The surface this nanobody covered was a patch of strands and neighbouring loops, where greasy side chains lay among polar ones and exposed backbone. It belonged to a SecDF P1 head subdomain domain-containing protein from Paracoccus. The structures and binding effects described here all came from prediction, and none was measured.

The target sequence: MSLIRPIIAGAMTLLALVSPAMAETLNLRVTGGQISDSGDTLNVELARQSQRDFATFTQLHVGQRMAIMLDDKVLISPMLRGPIFASSGQLSLPLLLSPEEVVALRDRLGSGKLFLRVTAPAQ

The starting nanobody: QVQLVESGGGLVQAGGSLRLSCAASGIYFDYYFMAWYRQDPGKQRALVARIGDERHIIYDDSVKGRFTISRDNAKNTVHLQMNSLKPEDTAVYYCNAFNIFSGTDYWGQGTQVTVSS

Backbone model:
């Protein structure tokens, strides 16, 4: 007389399948700025429309991690807690650049044609 | 109201170690550069270390290889691990938080570090 033991079905942990993440991108127009004497901080002034666009973008992406980029380098990547109003019209961003890259960036700031790129996952 | 509270200072012999901590309240840490400054009697505060995220760290040359700054955004704390301490490291150490979007900063009250020979 054999007892049939119940087979304990293992819990299948289903990892959520996610579609490839789409990134949304915003370009911020820089109207002025300077690099600190040590070369470790980029202070920029944003065009007024870019200030409004940044507030809207950050509100739309609350709860997500945003990246602020110079060219293809991520300067900072905060988790968004609410809309960001650059109330002074200025941002202070960390730099980790070579001395040659700092010189080149100073020249670009003087030209008035610098953009920052902001990215967040698509909603 | 924003508050930064330093702890972990004290008296230590040369070659010893201390770990400074700064507990922040009233701010969202991700929006801030966090830093440690020192002040010698009769001098202005000088940057010791600054951290944006773990890839954007700056040290004063005199402390490179001996001090390590770190931050824990979940606990709203920043730390300074101070190893191989020397008498010239004797100073009041201040925590600083700088808002990258508003340009506002905040300071702690300071903690004394004294290194005896």

Residues are numbered sequentially along each chain, not by an antibody scheme. At the start, the binder's CDR1 lay against the target loop around Met79 and Arg81, CDR2 reached Asp40, Leu75 and Pro94, and CDR3 ran beside the strand carrying Leu91 and Ser92. Each step mutated the template, meaning the best design so far.

The first step was Arg50→Tyr in CDR2. The arginine had formed a salt bridge with the target's Asp40 and hydrogen bonds to that residue's backbone and to Thr41. The prediction was that this binder should bind less avidly than the template. No reliable pose emerged, but tyrosine has neither arginine's charge nor its flexible reach, and probably suited this polar spot poorly.

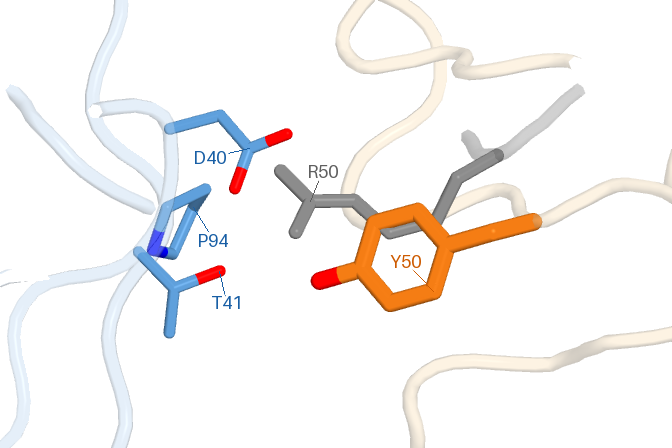
Arg50→Tyr near the target's Asp40, Thr41 and Pro94, with the old side chain gray, the new one orange and target residues blue. Here and below, any dashes link polar atoms that lie close in one sampled model; the text goes by what most predictions agree on, which may be fewer bonds.

Next came Tyr31→Met in CDR1, where the tyrosine had packed against the target's Ile84 and hydrogen-bonded to the backbone of Arg81. The variant's predicted affinity was lower than the template's. Its placement was uncertain, though methionine offers neither a ring nor a hydroxyl, and either loss might have mattered.

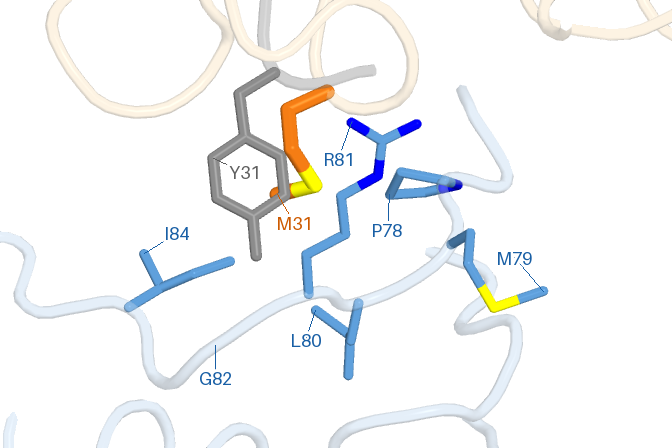
Tyr31→Met beside the target loop from Pro78 to Ile84.

Tyr31→Phe made a smaller change to the same residue, keeping the ring that had met Ile84 and removing only the hydroxyl. Under this mutation, modelled binding was worse, again without a dependable pose. Together, the two variants suggested that a greasy side chain was not enough here, and that the hydroxyl supplied a useful bond to the Arg81 backbone.

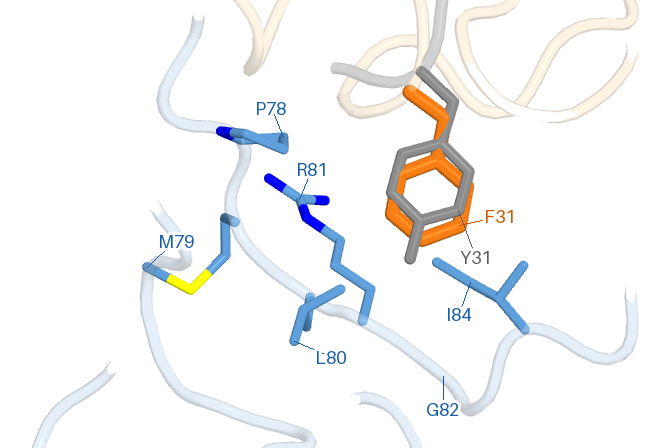
Tyr31→Phe with the target's Pro78, Arg81 and Ile84.

Gly103→Leu added a side chain in CDR3, where the glycine had made no lasting contact with the target. In terms of predicted binding, it made the binder far superior to the template. The leucine settled against the target's Gln90 and Leu91, probably burying surface that glycine had left uncovered. The binder's Arg50 lost its salt bridge with Asp40, apparently an affordable price. This design became the template.

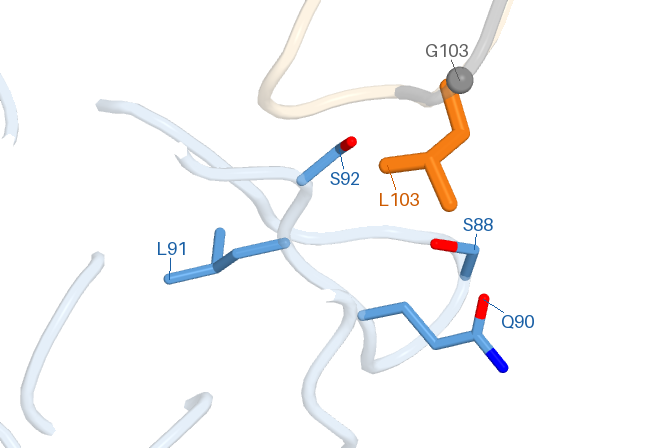
Gly103→Leu next to the target's Ser88, Gln90, Leu91 and Ser92.

The following step paired Phe101→Gln with Leu103→Met. The binder's Phe101 had nestled among the target's Phe54, Met66, Ile68, Ile84 and Leu91, while Leu103 had rested on Gln90 and Leu91. Computed binding after the pair was greatly reduced, and the binder could not be placed with confidence. A polar amide in such an oily pocket was the natural suspect, but the effects of the two mutations could not be separated.

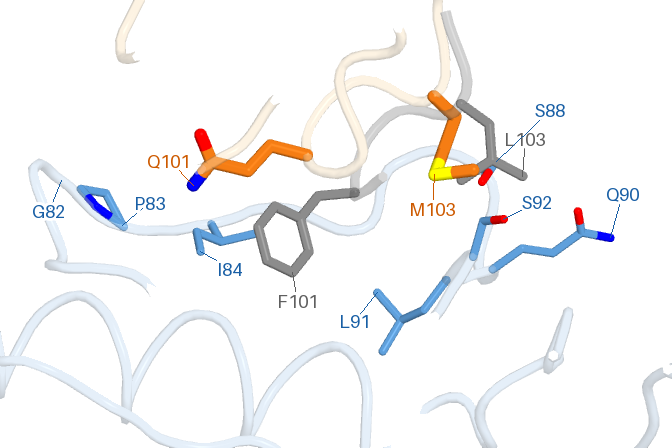
Phe101→Gln and Leu103→Met laid onto the earlier design's pose, near the target's Ile84, Gln90 and Leu91.

Ile100→Leu moved a branch point in CDR3. The isoleucine had touched the target's Ile76 and made a backbone-to-backbone hydrogen bond with Ser92. The resulting binder was expected to bind less avidly than the template. Leucine kept the bond and leaned on Ser92, but no longer met Ile76. The binder's Phe33 also lost touch with Ser92 and Leu93, and its Phe101 with Ile68, so isoleucine's shape may have helped to seat its neighbours.

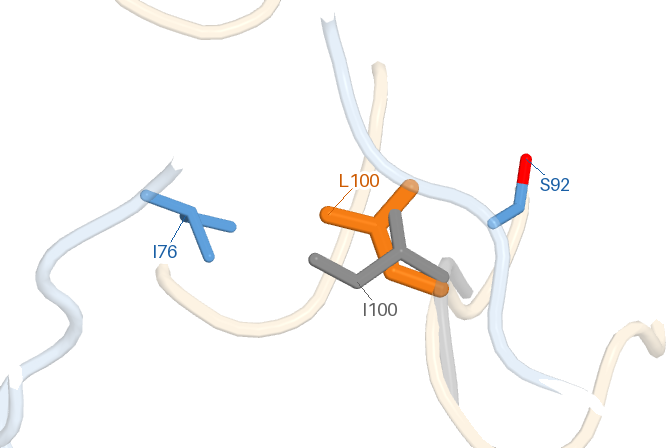
Ile100→Leu with the target's Ile76 and Ser92.

Leu103→Asn replaced the side chain lying on the target's Gln90 and Leu91 with a polar one of similar size. The variant's computed affinity was far lower, and no trustworthy pose was found. Taken with the earlier glycine comparison, this implied that the position needed nonpolar bulk, since an amide is costly to strip of water and press against a leucine.

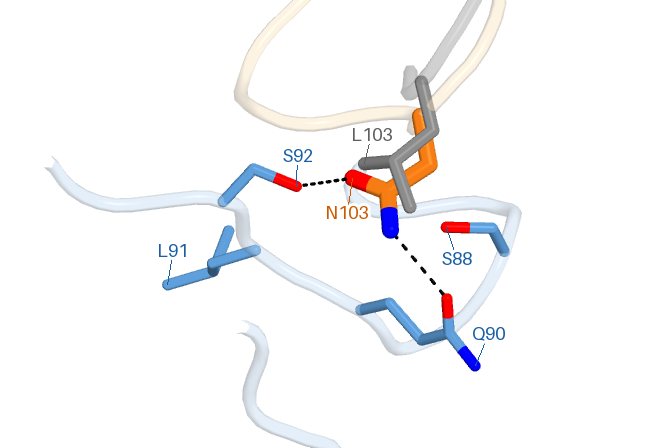
Leu103→Asn beside the target's Gln90 and Leu91.

Back in CDR2, His56→Arg changed a residue that, in this template, packed against the target's Pro94 and Leu95. Under this mutation, predicted binding was much worse. The arginine held on to Pro94, gave up Leu95 and hydrogen-bonded to the backbone of Val74 and Leu75, while the binder's Arg50 regained its Asp40 salt bridge. Those polar gains evidently did not compensate, perhaps because a long, charged chain fitted this hydrophobic ledge less well than a compact ring.

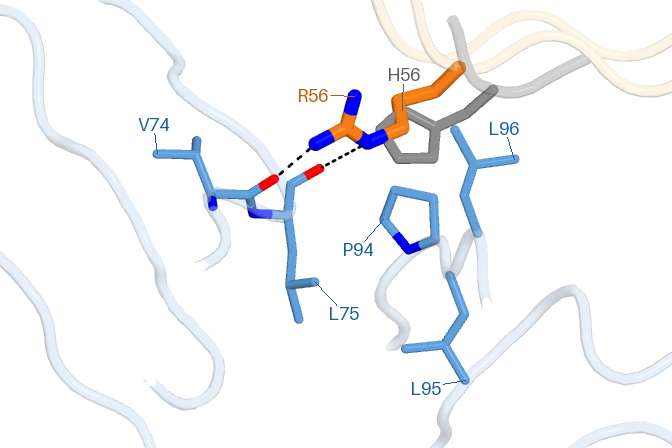
His56→Arg among the target's Val74, Leu75, Pro94, Leu95 and Leu96.

Phe98→Leu removed a CDR3 ring that had rested on the target's Ser92. For modelled binding, this left the binder far inferior to the template. There was no convincing pose to inspect, and the modest original contact hardly explained so large an effect. The ring may also have supported the shape of CDR3.

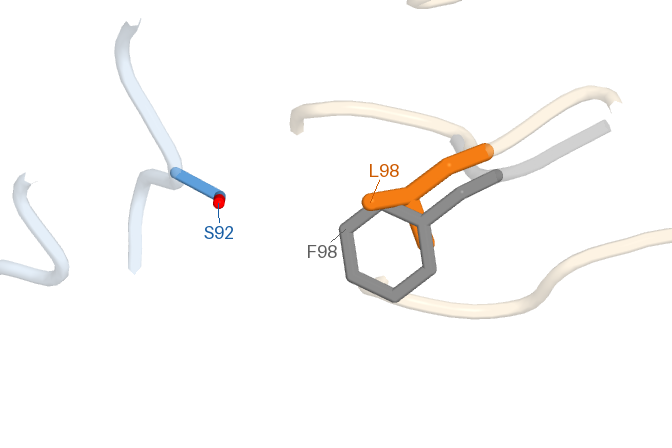
Phe98→Leu beside the target's Ser92.

Phe29→Met altered a CDR1 residue with no persistent target contact. Predicted binding afterwards was greatly improved. The methionine made no steady contact either, so the interface offered no direct explanation. One possibility was that a more pliable side chain let CDR1 settle into a better shape. The mutation was carried into the template.

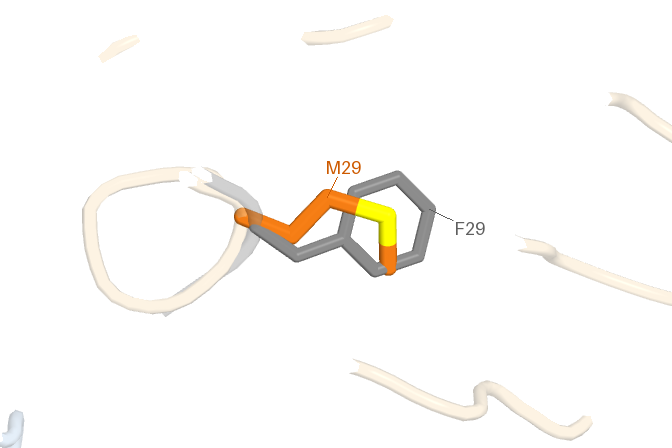
Phe29→Met, with no target residue close enough to be drawn.

Asp30→Glu and Gly52→Ala then came together. In the template, the binder's Asp30 formed a salt bridge with the target's Arg65, touched Pro78 and hydrogen-bonded to the Met79 backbone, while Gly52 in CDR2 had no regular partner. The double mutant was expected to bind more avidly than the template. Glutamate preserved the aspartate's interactions, and alanine's methyl group reached the target's Pro94. Either the longer acid or the added packing could have helped, and neither was tested alone. Both joined the template.

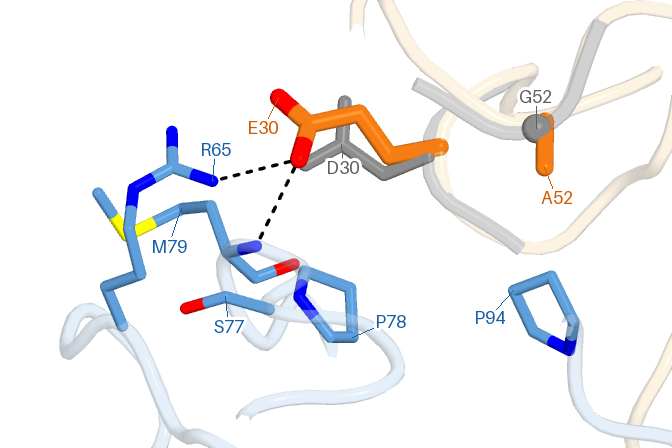
Asp30→Glu and Gly52→Ala with the target's Arg65, Pro78, Met79 and Pro94.

Phe33→Val shrank a CDR1 side chain that had spread across the target's Ser92, Leu93 and Pro94. The variant's modelled affinity was lower than the template's. Valine made no sustained contact and was presumably too short to reach the strand. Elsewhere in the binder, Arg50 traded its Thr41 hydrogen bond for the Asp40 salt bridge and His56 picked up Leu75, without making up the loss.

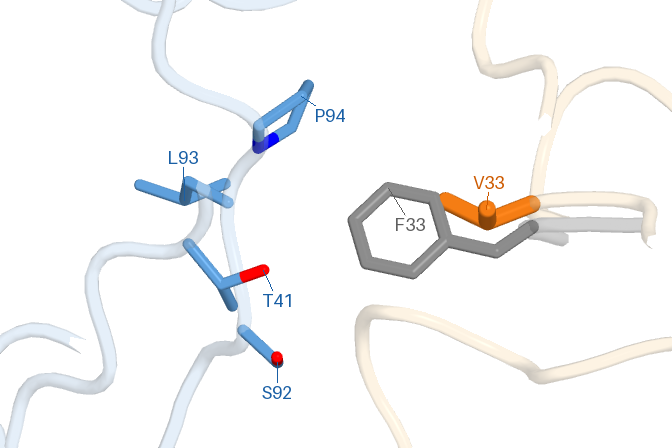
Phe33→Val near the target's Thr41, Ser92, Leu93 and Pro94.

Another step combined Tyr28→Glu with Phe101→Lys. The binder's Tyr28, in CDR1, had lain against the target's Met79 and Arg81 and hydrogen-bonded to the Met79 backbone, while Phe101 had filled the pocket around Phe54. Under these mutations, computed binding was much worse, with no reliable pose. Burying a lysine among hydrophobic residues would be expensive, in keeping with the earlier glutamine variant, but losing the tyrosine could also have contributed.

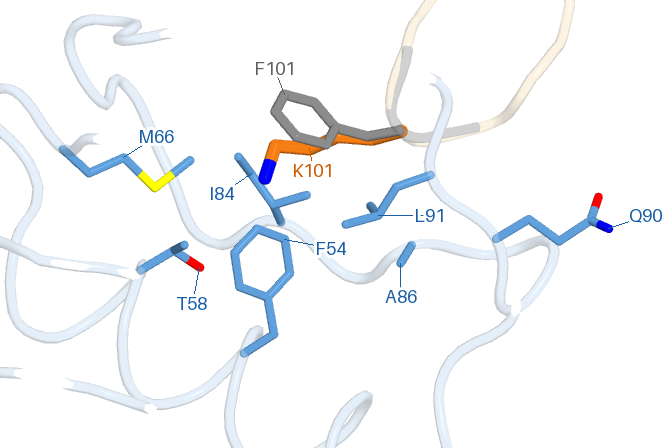
Phe101→Lys laid onto the earlier design's pose, among the target's Phe54, Met66, Ile84 and Leu91.

Arg50→Asn revisited a binder residue whose steady contact was by now a hydrogen bond to the target's Thr41. In predicted binding, it made the binder inferior to the template. The nanobody took up a different pose, with asparagine touching the target's Arg81 and hydrogen-bonding to its backbone. Since tyrosine had also fared worse, arginine's long polar reach seemed to help hold the original orientation, even without the salt bridge.

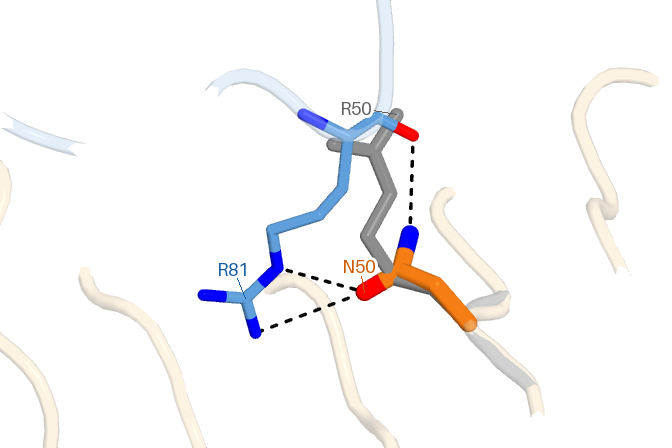
Arg50→Asn near the target's Arg81, with the old binder laid onto the new pose.

Phe98→Tyr added a hydroxyl to the ring resting on the target's Ser92. Computed binding after this mutation was about unchanged, and the template stayed as it was. Tyrosine kept the contact, and the binder's Ile100 now packed against Ser92 too. Set beside the leucine result, this suggested that the aromatic ring mattered and the hydroxyl made little difference.

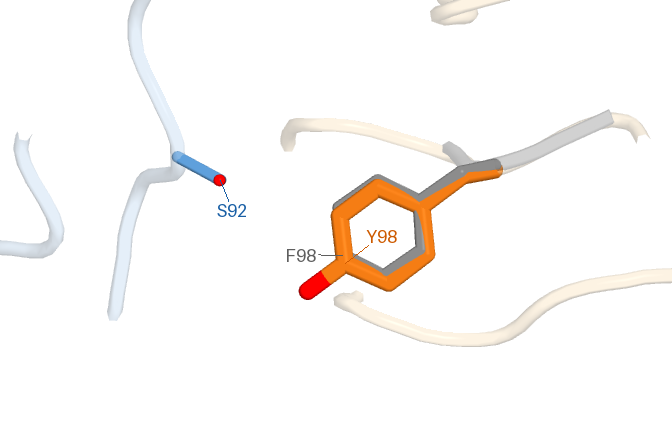
Phe98→Tyr beside the target's Ser92.

His56→Met replaced a ring that now touched the target's Pro94, Leu95 and Leu96. According to the model, this binder should bind less avidly than the template. Methionine kept Pro94 and Leu96 but exchanged Leu95 for Leu75, and the salt bridge from the binder's Arg50 to Asp40 returned. Both replacements for histidine were flexible chains that lost Leu95, which hinted that the ring's shape counted for more than greasiness alone.

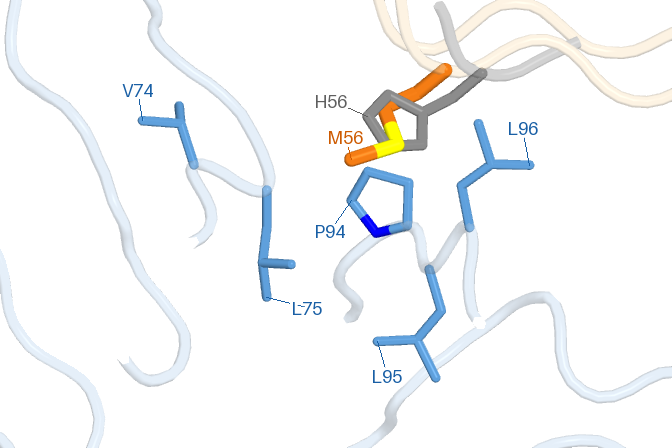
His56→Met among the target's Leu75, Pro94, Leu95 and Leu96.

The best design overall carried Phe29→Met, Asp30→Glu, Gly52→Ala and Gly103→Leu. It was predicted to bind far better than the starting nanobody, with a confidently modelled interface.

Its sequence: QVQLVESGGGLVQAGGSLRLSCAASGIYMEYYFMAWYRQDPGKQRALVARIADERHIIYDDSVKGRFTISRDNAKNTVHLQMNSLKPEDTAVYYCNAFNIFSLTDYWGQGTQVTVSS

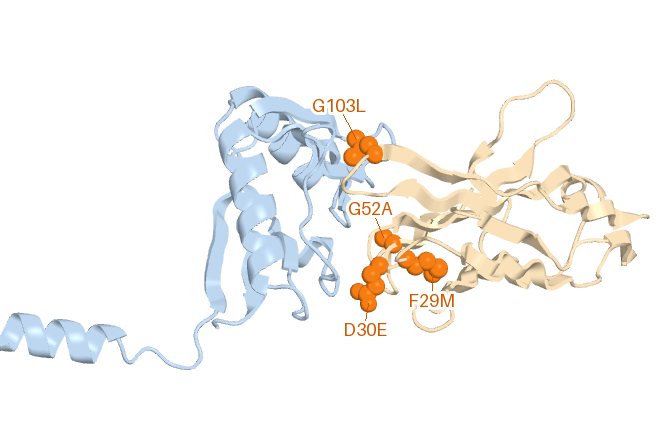
The whole final complex, with the target pale blue, the binder pale orange and the side chains that differ from the start shown as orange spheres.

For this target, the predictions favored close-fitting hydrophobic side chains along the strand from Gln90 to Pro94 and in the pocket beside it. In CDR3, that meant leucine at 103 against the target's Leu91, isoleucine at 100 against Ile76 with a backbone bond to Ser92, and phenylalanine or tyrosine at 98. Phe101 filled the pocket around the target's Phe54, although it was only ever changed alongside another mutation. The binder's Phe33 and His56 supplied rings around Pro94, with Ala52 nearby.

At the edges, the preferred designs kept the binder's Tyr28 and Tyr31 bonded to target loop backbone, an acid at 30 facing Arg65, and Arg50 reaching Thr41. Methionine was favored over phenylalanine at 29, for reasons the contacts did not reveal. The predictions argued against polar or charged side chains at the greasy CDR3 contacts, smaller replacements for the rings at 33 and 98, flexible chains at 56, and removing the Tyr31 hydroxyl. They also gave little reason to chase the salt bridge with the target's Asp40, which reappeared only in variants computed to bind worse.